# Exploring minibinder substitutions against an NrdH-like glutaredoxin

The target is an NrdH-like glutaredoxin: MIQVFGKPGCPGCEQVKKLLDREGAVYEYYDISTTDNDWAMDVLKEHGVKQVPLVLSWTHQPIVGFKPDVIKQVVRAYEQSAPSGVPPLTYDQEGR

The starting minibinder is: QLLKHAFNIFVRVEGKNLMMILNKDGEIKVIGKDKPKMSEDFIKKLIEPALDMVKEIEKKENESRLKAVFIVDGKPVQIGVVKIN

Folding the sequences together gives this model.
Amino acid sequence: MIQVFGKPGCPGCEQVKKLLDREGAVYEYYDISTTDNDWAMDVLKEHGVKQVPLVLSWTHQPIVGFKPDVIKQVVRAYEQSAPSGVPPLTYDQEGR
Amino acid sequence: QLLKHAFNIFVRVEGKNLMMILNKDGEIKVIGKDKPKMSEDFIKKLIEPALDMVKEIEKKENESRLKAVFIVDGKPVQIGVVKIN
Repeated sequence: MIQVFGKPGCPGCEQVKKLLDREGAVYEYYDISTTDNDWAMDVLKEHGVKQVPLVLSWTHQPIVGFKPDVIKQVVRAYEQSAPSGVPPLTYDQEGR
Repeated sequence: QLLKHAFNIFVRVEGKNLMMILNKDGEIKVIGKDKPKMSEDFIKKLIEPALDMVKEIEKKENESRLKAVFIVDGKPVQIGVVKIN
């Protein structure tokens, strides 16, 4: 699941949502102004990030800011490895 | 408790999604819109498989991510782990 951190009054955050909606991506959006600020700020801190939007994925390093080409790459990577509710066992980059 | 990397841990079960963030100090934060829809006891049972995956990926310096399916309380759970520094 693609995870997006944003806030109200953030044009880049709205642009990320519009791009993901246009691409038909499945994502969750977290508004850092309406959540427990400690945990949301800790998320940004753990990623070395001081501003939104922040886009997290299991396929790419964290994306800070509206970067449409890289965000589209995340969407395409998710389509190729589509997360499902009941996937078979899969070991990409073996590490058992 | 000191890890070489921080990790994002992505969990999917019964159409619900969670994220766990494991920092270099070994602290875990669990977040997601579906977190309130899941029991705390079930969420705690996800921590051990996720940490086992982190231990496996830490042993292999050339690997940046790992994805697997577990059965937890009779439910198939997809867990994906990615190194983030």

All structures and binding outcomes here are computed predictions that only experiments could confirm.

## 1. F10->I

Is binding to the target enhanced by F10->I? Prediction: No, it is greatly diminished.

In the binder's first strand, F10 rests against target Q3, S57 and W58. With isoleucine, the binder cannot be placed reliably, perhaps because a side chain branching so near the backbone fits poorly. The starting design remains the current lead.

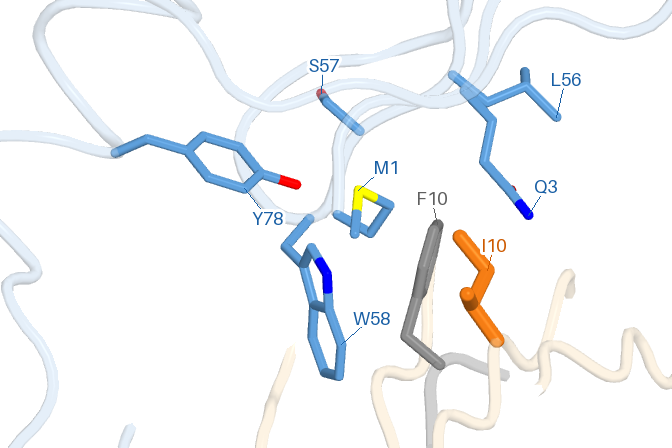
F10->I is shown with the old side chain gray, the new one orange and target residues, including Q3, S57 and W58, blue. Only one of the repeated predictions is pictured each time, with dashes for its possible hydrogen bonds; the description keeps to bonds found in a majority of the models.

## 2. N23->R

Is N23->R an upgrade over the current lead? Prediction: Yes, a large upgrade.

On the second strand, a hydrogen bond to target E46 becomes a salt bridge, suggesting that positive charge suits this acidic spot. The binder also shifts, bringing its R12 and Q78 against target W58. This candidate becomes the current lead.

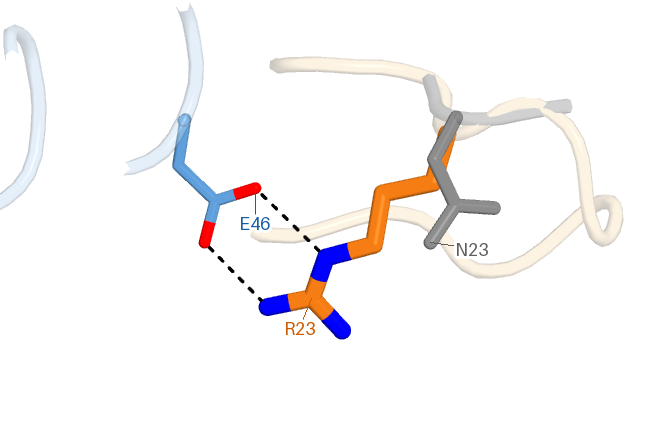
N23->R appears beside target E46, with the old binder overlaid on the new pose.

## 3. V82->R

Is V82->R likely to make the binder stickier? Prediction: No, likely much less sticky.

The binder's fifth-strand V82 lies against target W58 and Q61. Arginine hydrogen-bonds to the backbone of target W58 and H60, but the pose moves and binder R12 leaves W58. A compact, nonpolar side chain may seat better here.

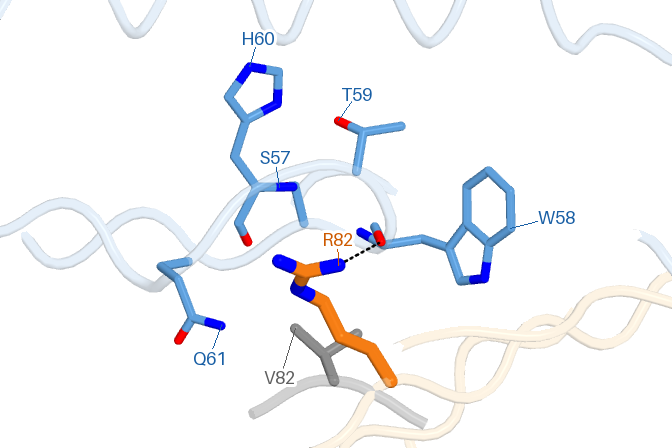
V82->R is shown with target W58, H60 and Q61.

## 4. V82->Q

Compared with the current lead, does the V82->Q version have improved binding? Prediction: No, binding declines sharply.

Glutamine trades valine's packing for hydrogen bonds to the backbone of target S57, W58 and H60. The binder shifts, and its K29 loses a salt bridge to target D42. Again, polar contacts seem a poor replacement for valine's fit.

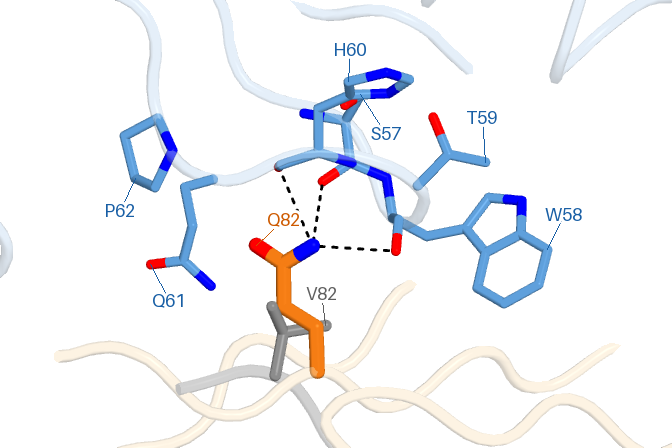
V82->Q sits beside the target loop from S57 to P62.

## 5. M19->L and V82->R

Is binding enhanced by M19->L together with V82->R? Prediction: No, it is strongly diminished.

On the second strand, leucine keeps methionine's contact with target V43 but loses target L56. Binder R82 hydrogen-bonds to the backbone of target T59 and H60, while binder R23 loses its salt bridge. Arginine is the likelier culprit, given its result alone.

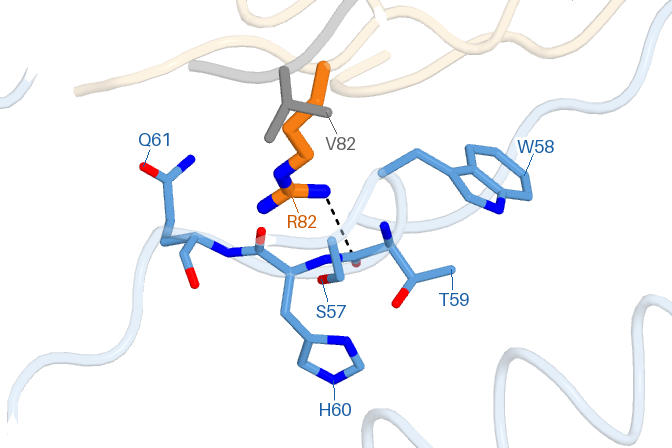
V82->R is shown near target W58, T59 and H60.

## 6. F10->W

Is F10->W an upgrade for binding? Prediction: No, it's a steep downgrade.

Tryptophan keeps the contacts with target S57 and W58, adds Q3 and L56, and hydrogen-bonds to the S57 backbone. However, binder R12, M19 and S64 each lose a contact, so the larger ring may disturb the surrounding fit.

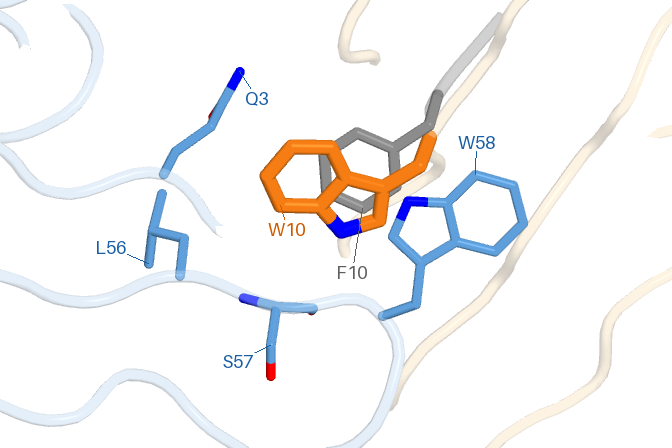
F10->W appears among target Q3, L56, S57 and W58.

## 7. M19->L and I31->Y

Are M19->L and I31->Y likely to make the binder stickier? Prediction: Yes, likely stickier.

The binder's third-strand I31 touches W39 and D42 on a target helix. Tyrosine keeps both, reaches V43 and E46 on that helix, and hydrogen-bonds to E46. Binder L19 retains target V43 but gives up L56, which binder F10 picks up as the pose shifts.

A ring tipped with a hydroxyl plausibly suits this partly greasy, partly acidic surface, though neither substitution is tested alone. Both join R23 in the current lead.

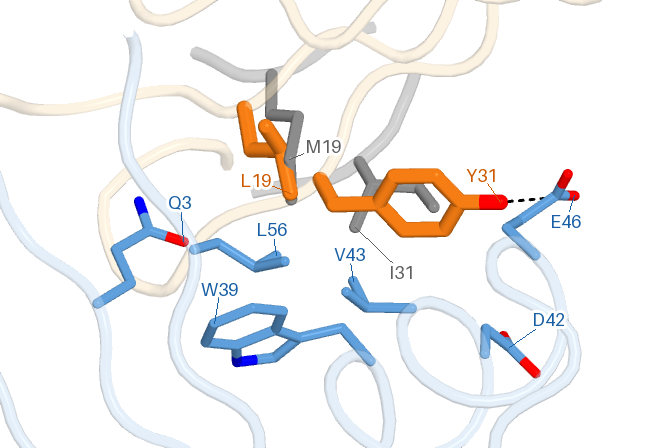
I31->Y and M19->L are shown with target W39, D42, V43, E46 and L56.

## 8. L19->Y

Does L19->Y improve binding over the current lead? Prediction: No, binding falls steeply.

Where leucine touches only target V43, tyrosine also reaches H47 and L56, hydrogen-bonding to H47. The pose shifts, and binder N8, F10 and R65 each lose a contact. The ring may be too bulky here.

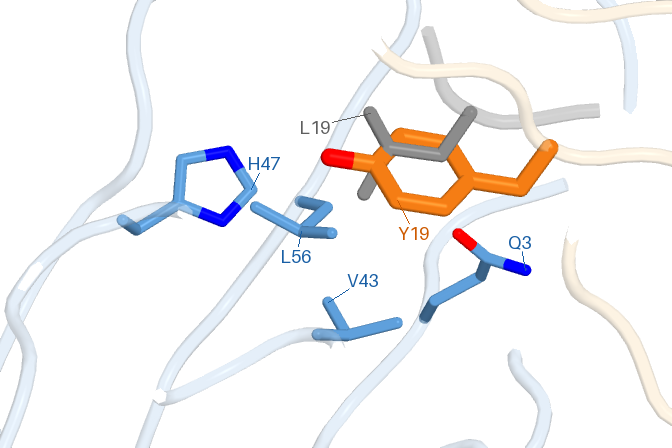
L19->Y appears with target V43, H47 and L56.

## 9. P76->M

Is binding enhanced by P76->M? Prediction: No, it is essentially unaltered.

Neither side chain at this fifth-strand position consistently touches the target. Elsewhere, binder I71 gains backbone hydrogen bonds to target L89 and Y91, while binder K29 loses its salt bridge to target E46. Proline stays.

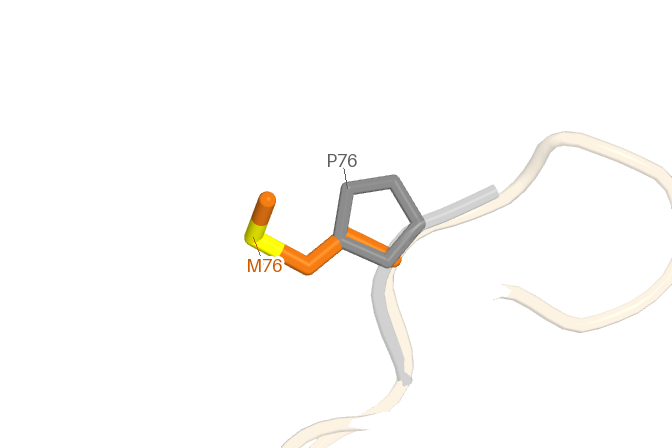
P76->M is shown with the old binder overlaid on the new pose and no target residue close enough to draw.

## 10. L19->F and N85->Q

Is L19->F with N85->Q an upgrade? Prediction: No, it's a major downgrade.

Phenylalanine adds contacts with target Q3, H47 and L56, but binder Y31 loses its hold on target E46. At the binder's end, glutamine only grazes target Q61, where asparagine makes a backbone hydrogen bond. The result echoes L19->Y, although either substitution could be responsible.

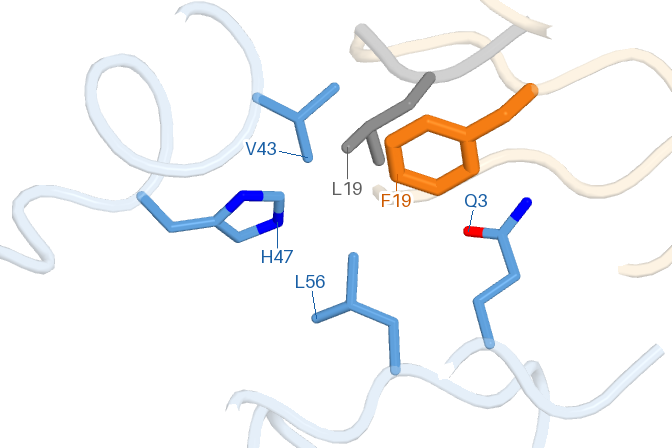
L19->F sits among target Q3, V43, H47 and L56.

## 11. L22->Y and K67->V

Are L22->Y and K67->V likely to make the binder stickier? Prediction: No, likely far less sticky.

The binder's second-strand L22 has no lasting target contact, whereas its fourth-strand K67 lies against target W58 and hydrogen-bonds to the target's S81 backbone. This candidate yields no trustworthy binding arrangement. Valine may lack the reach, or tyrosine may disturb the binder's fold.

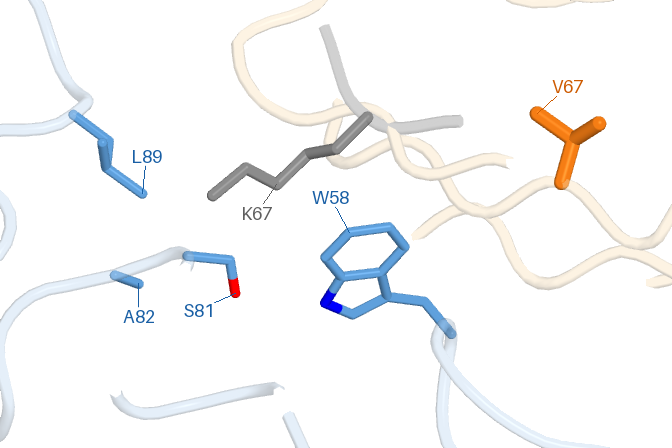
K67->V is overlaid on the earlier pose beside target W58, S81, A82 and L89.

## 12. R65->K

Compared with the current lead, does R65->K improve binding? Prediction: No, binding is on a par.

Lysine preserves this fourth-strand position's packing against target W58 and T59 but drops the hydrogen bond to the T59 backbone, suggesting that bond contributes little. Arginine stays.

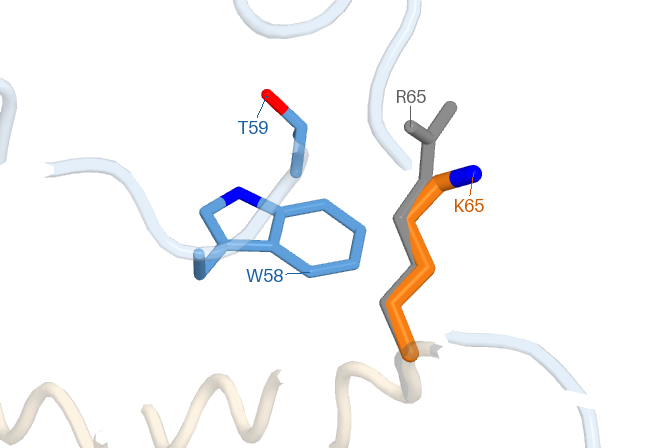
R65->K appears beside target W58 and T59, with the old binder overlaid on the new pose.

## 13. K67->R and Q78->S

Is binding enhanced by K67->R plus Q78->S? Prediction: No, it is essentially unchanged.

Arginine, long and positive like lysine, keeps the contact with target W58 and the hydrogen bond to the target's S81 backbone. Binder position 78, on the fifth strand, has no steady partner before or after. Neither substitution is kept.

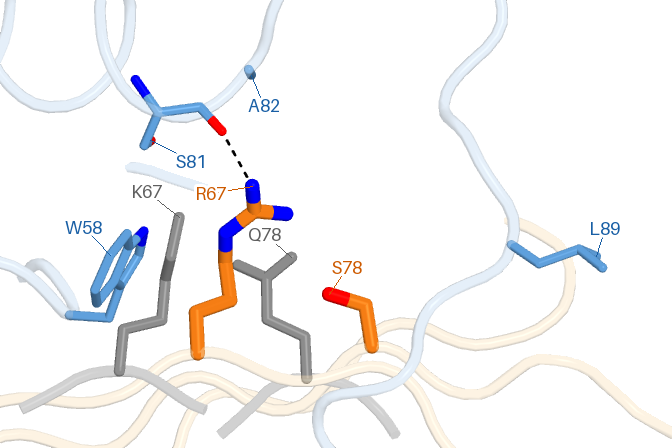
K67->R and Q78->S are shown with target W58, S81, A82 and L89.

## 14. I21->V and K83->R

Is I21->V with K83->R an upgrade? Prediction: No, it's a sideways move.

On the second strand, the shorter valine still touches target E46 but no longer H47. Binder position 83 keeps its backbone hydrogen bond to target Q61, which need not depend on the side chain. The current lead stands.

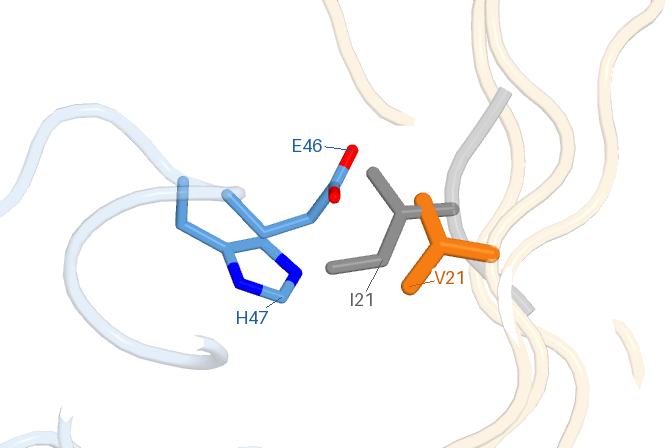
I21->V appears beside target E46 and H47.

## 15. G80->A

Is G80->A likely to make the binder stickier? Prediction: No, likely unchanged.

The added methyl group on the fifth strand meets target W58, which glycine only brushes. Binder V82 loses target H60 and binder K29 loses its salt bridge, possibly offsetting the gain. Glycine stays.

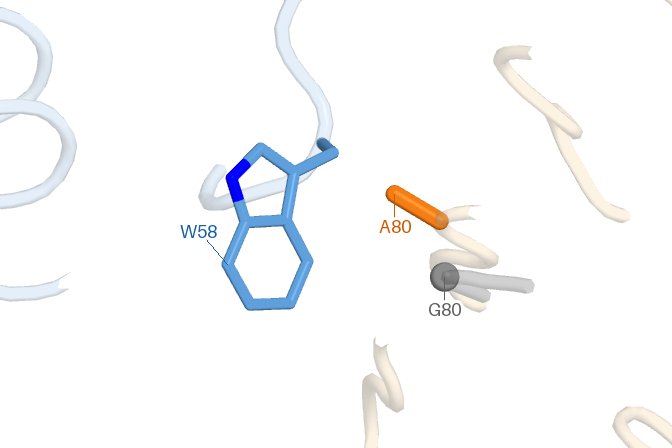
G80->A is shown next to target W58.

## 16. R65->S and K67->R

Does the version with R65->S and K67->R bind better than the current lead? Prediction: No, binding is comparable.

Serine keeps the hydrogen bond to the target's T59 backbone but loses W58. In a shifted pose, binder R67 retains target W58 and exchanges S81 for the target stretch from P87 to T90. The contacts don't explain why this evens out, and neither substitution is kept.

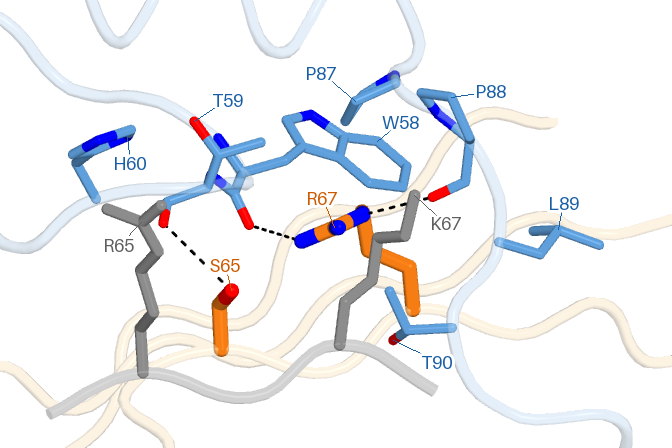
K67->R and R65->S appear with target W58, T59 and P87 through T90.

## 17. F10->L

Is binding enhanced by F10->L? Prediction: No, it is essentially unaltered.

Leucine keeps target S57 but loses Q3, L56 and W58, while binder L19 takes up L56. An aromatic ring therefore seems optional, at least in this design. Phenylalanine stays.

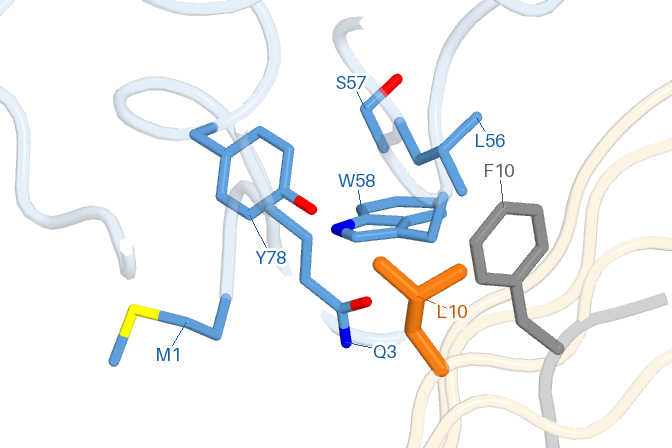
F10->L is shown with target Q3, L56, S57 and W58.

## 18. K29->R and V69->L

Is K29->R with V69->L an upgrade? Prediction: No, it's a sideways move.

On the third strand, lysine's salt bridge to target E46 fades to a glancing contact with arginine. On the fourth, leucine skims target V86 where valine skims L89. Neither original contact appears essential, and the current lead stands.

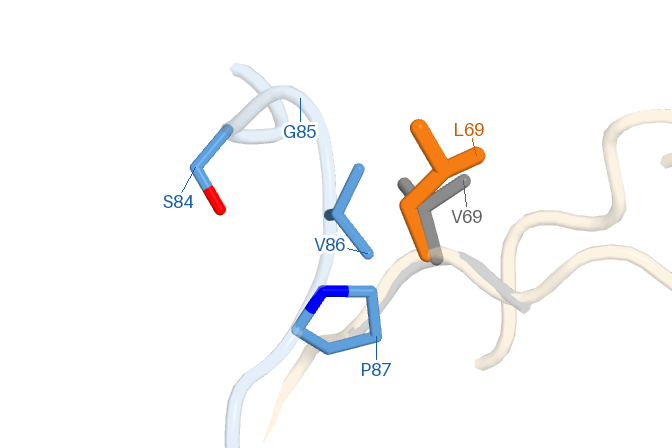
V69->L appears near target V86 and P87, with the old binder overlaid on the new pose.

## What this target wants from a binder

The best design is candidate 7, carrying M19->L, N23->R and I31->Y, with far better predicted binding than the start: QLLKHAFNIFVRVEGKNLLMILRKDGEIKVYGKDKPKMSEDFIKKLIEPALDMVKEIEKKENESRLKAVFIVDGKPVQIGVVKIN

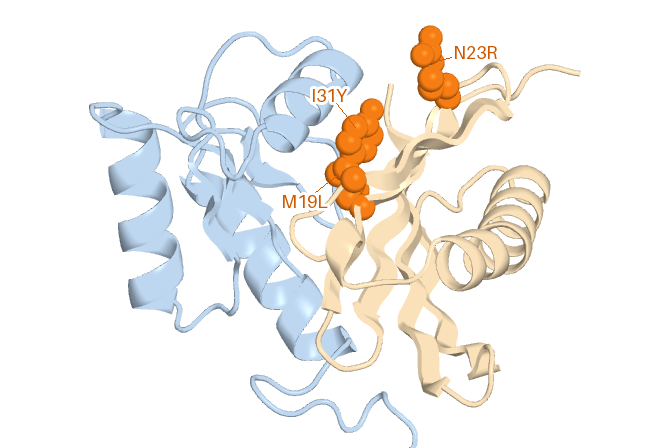
The final complex shows the target in pale blue and the binder in pale orange, with side chains that differ from the start as orange spheres.

Facing the target helix from W39 to H47, the predictions favor binder Y31 paired with L19, combining nonpolar packing with a hydrogen bond to target E46. They also favor arginine at binder position 23, although in the final complex binder K29 supplies the salt bridge to E46.

Around target W58, they favor phenylalanine or leucine at binder position 10 and a compact valine at 82, with lysine or arginine equally acceptable at 67. Binder K83 and N85 add backbone hydrogen bonds to target Q61.

The predictions argue against isoleucine or tryptophan at binder position 10, long polar side chains at 82, the pairing of L22->Y with K67->V, and tyrosine, and probably phenylalanine, at 19. Several of these add local contacts while others vanish elsewhere, so judge each substitution by the whole interface.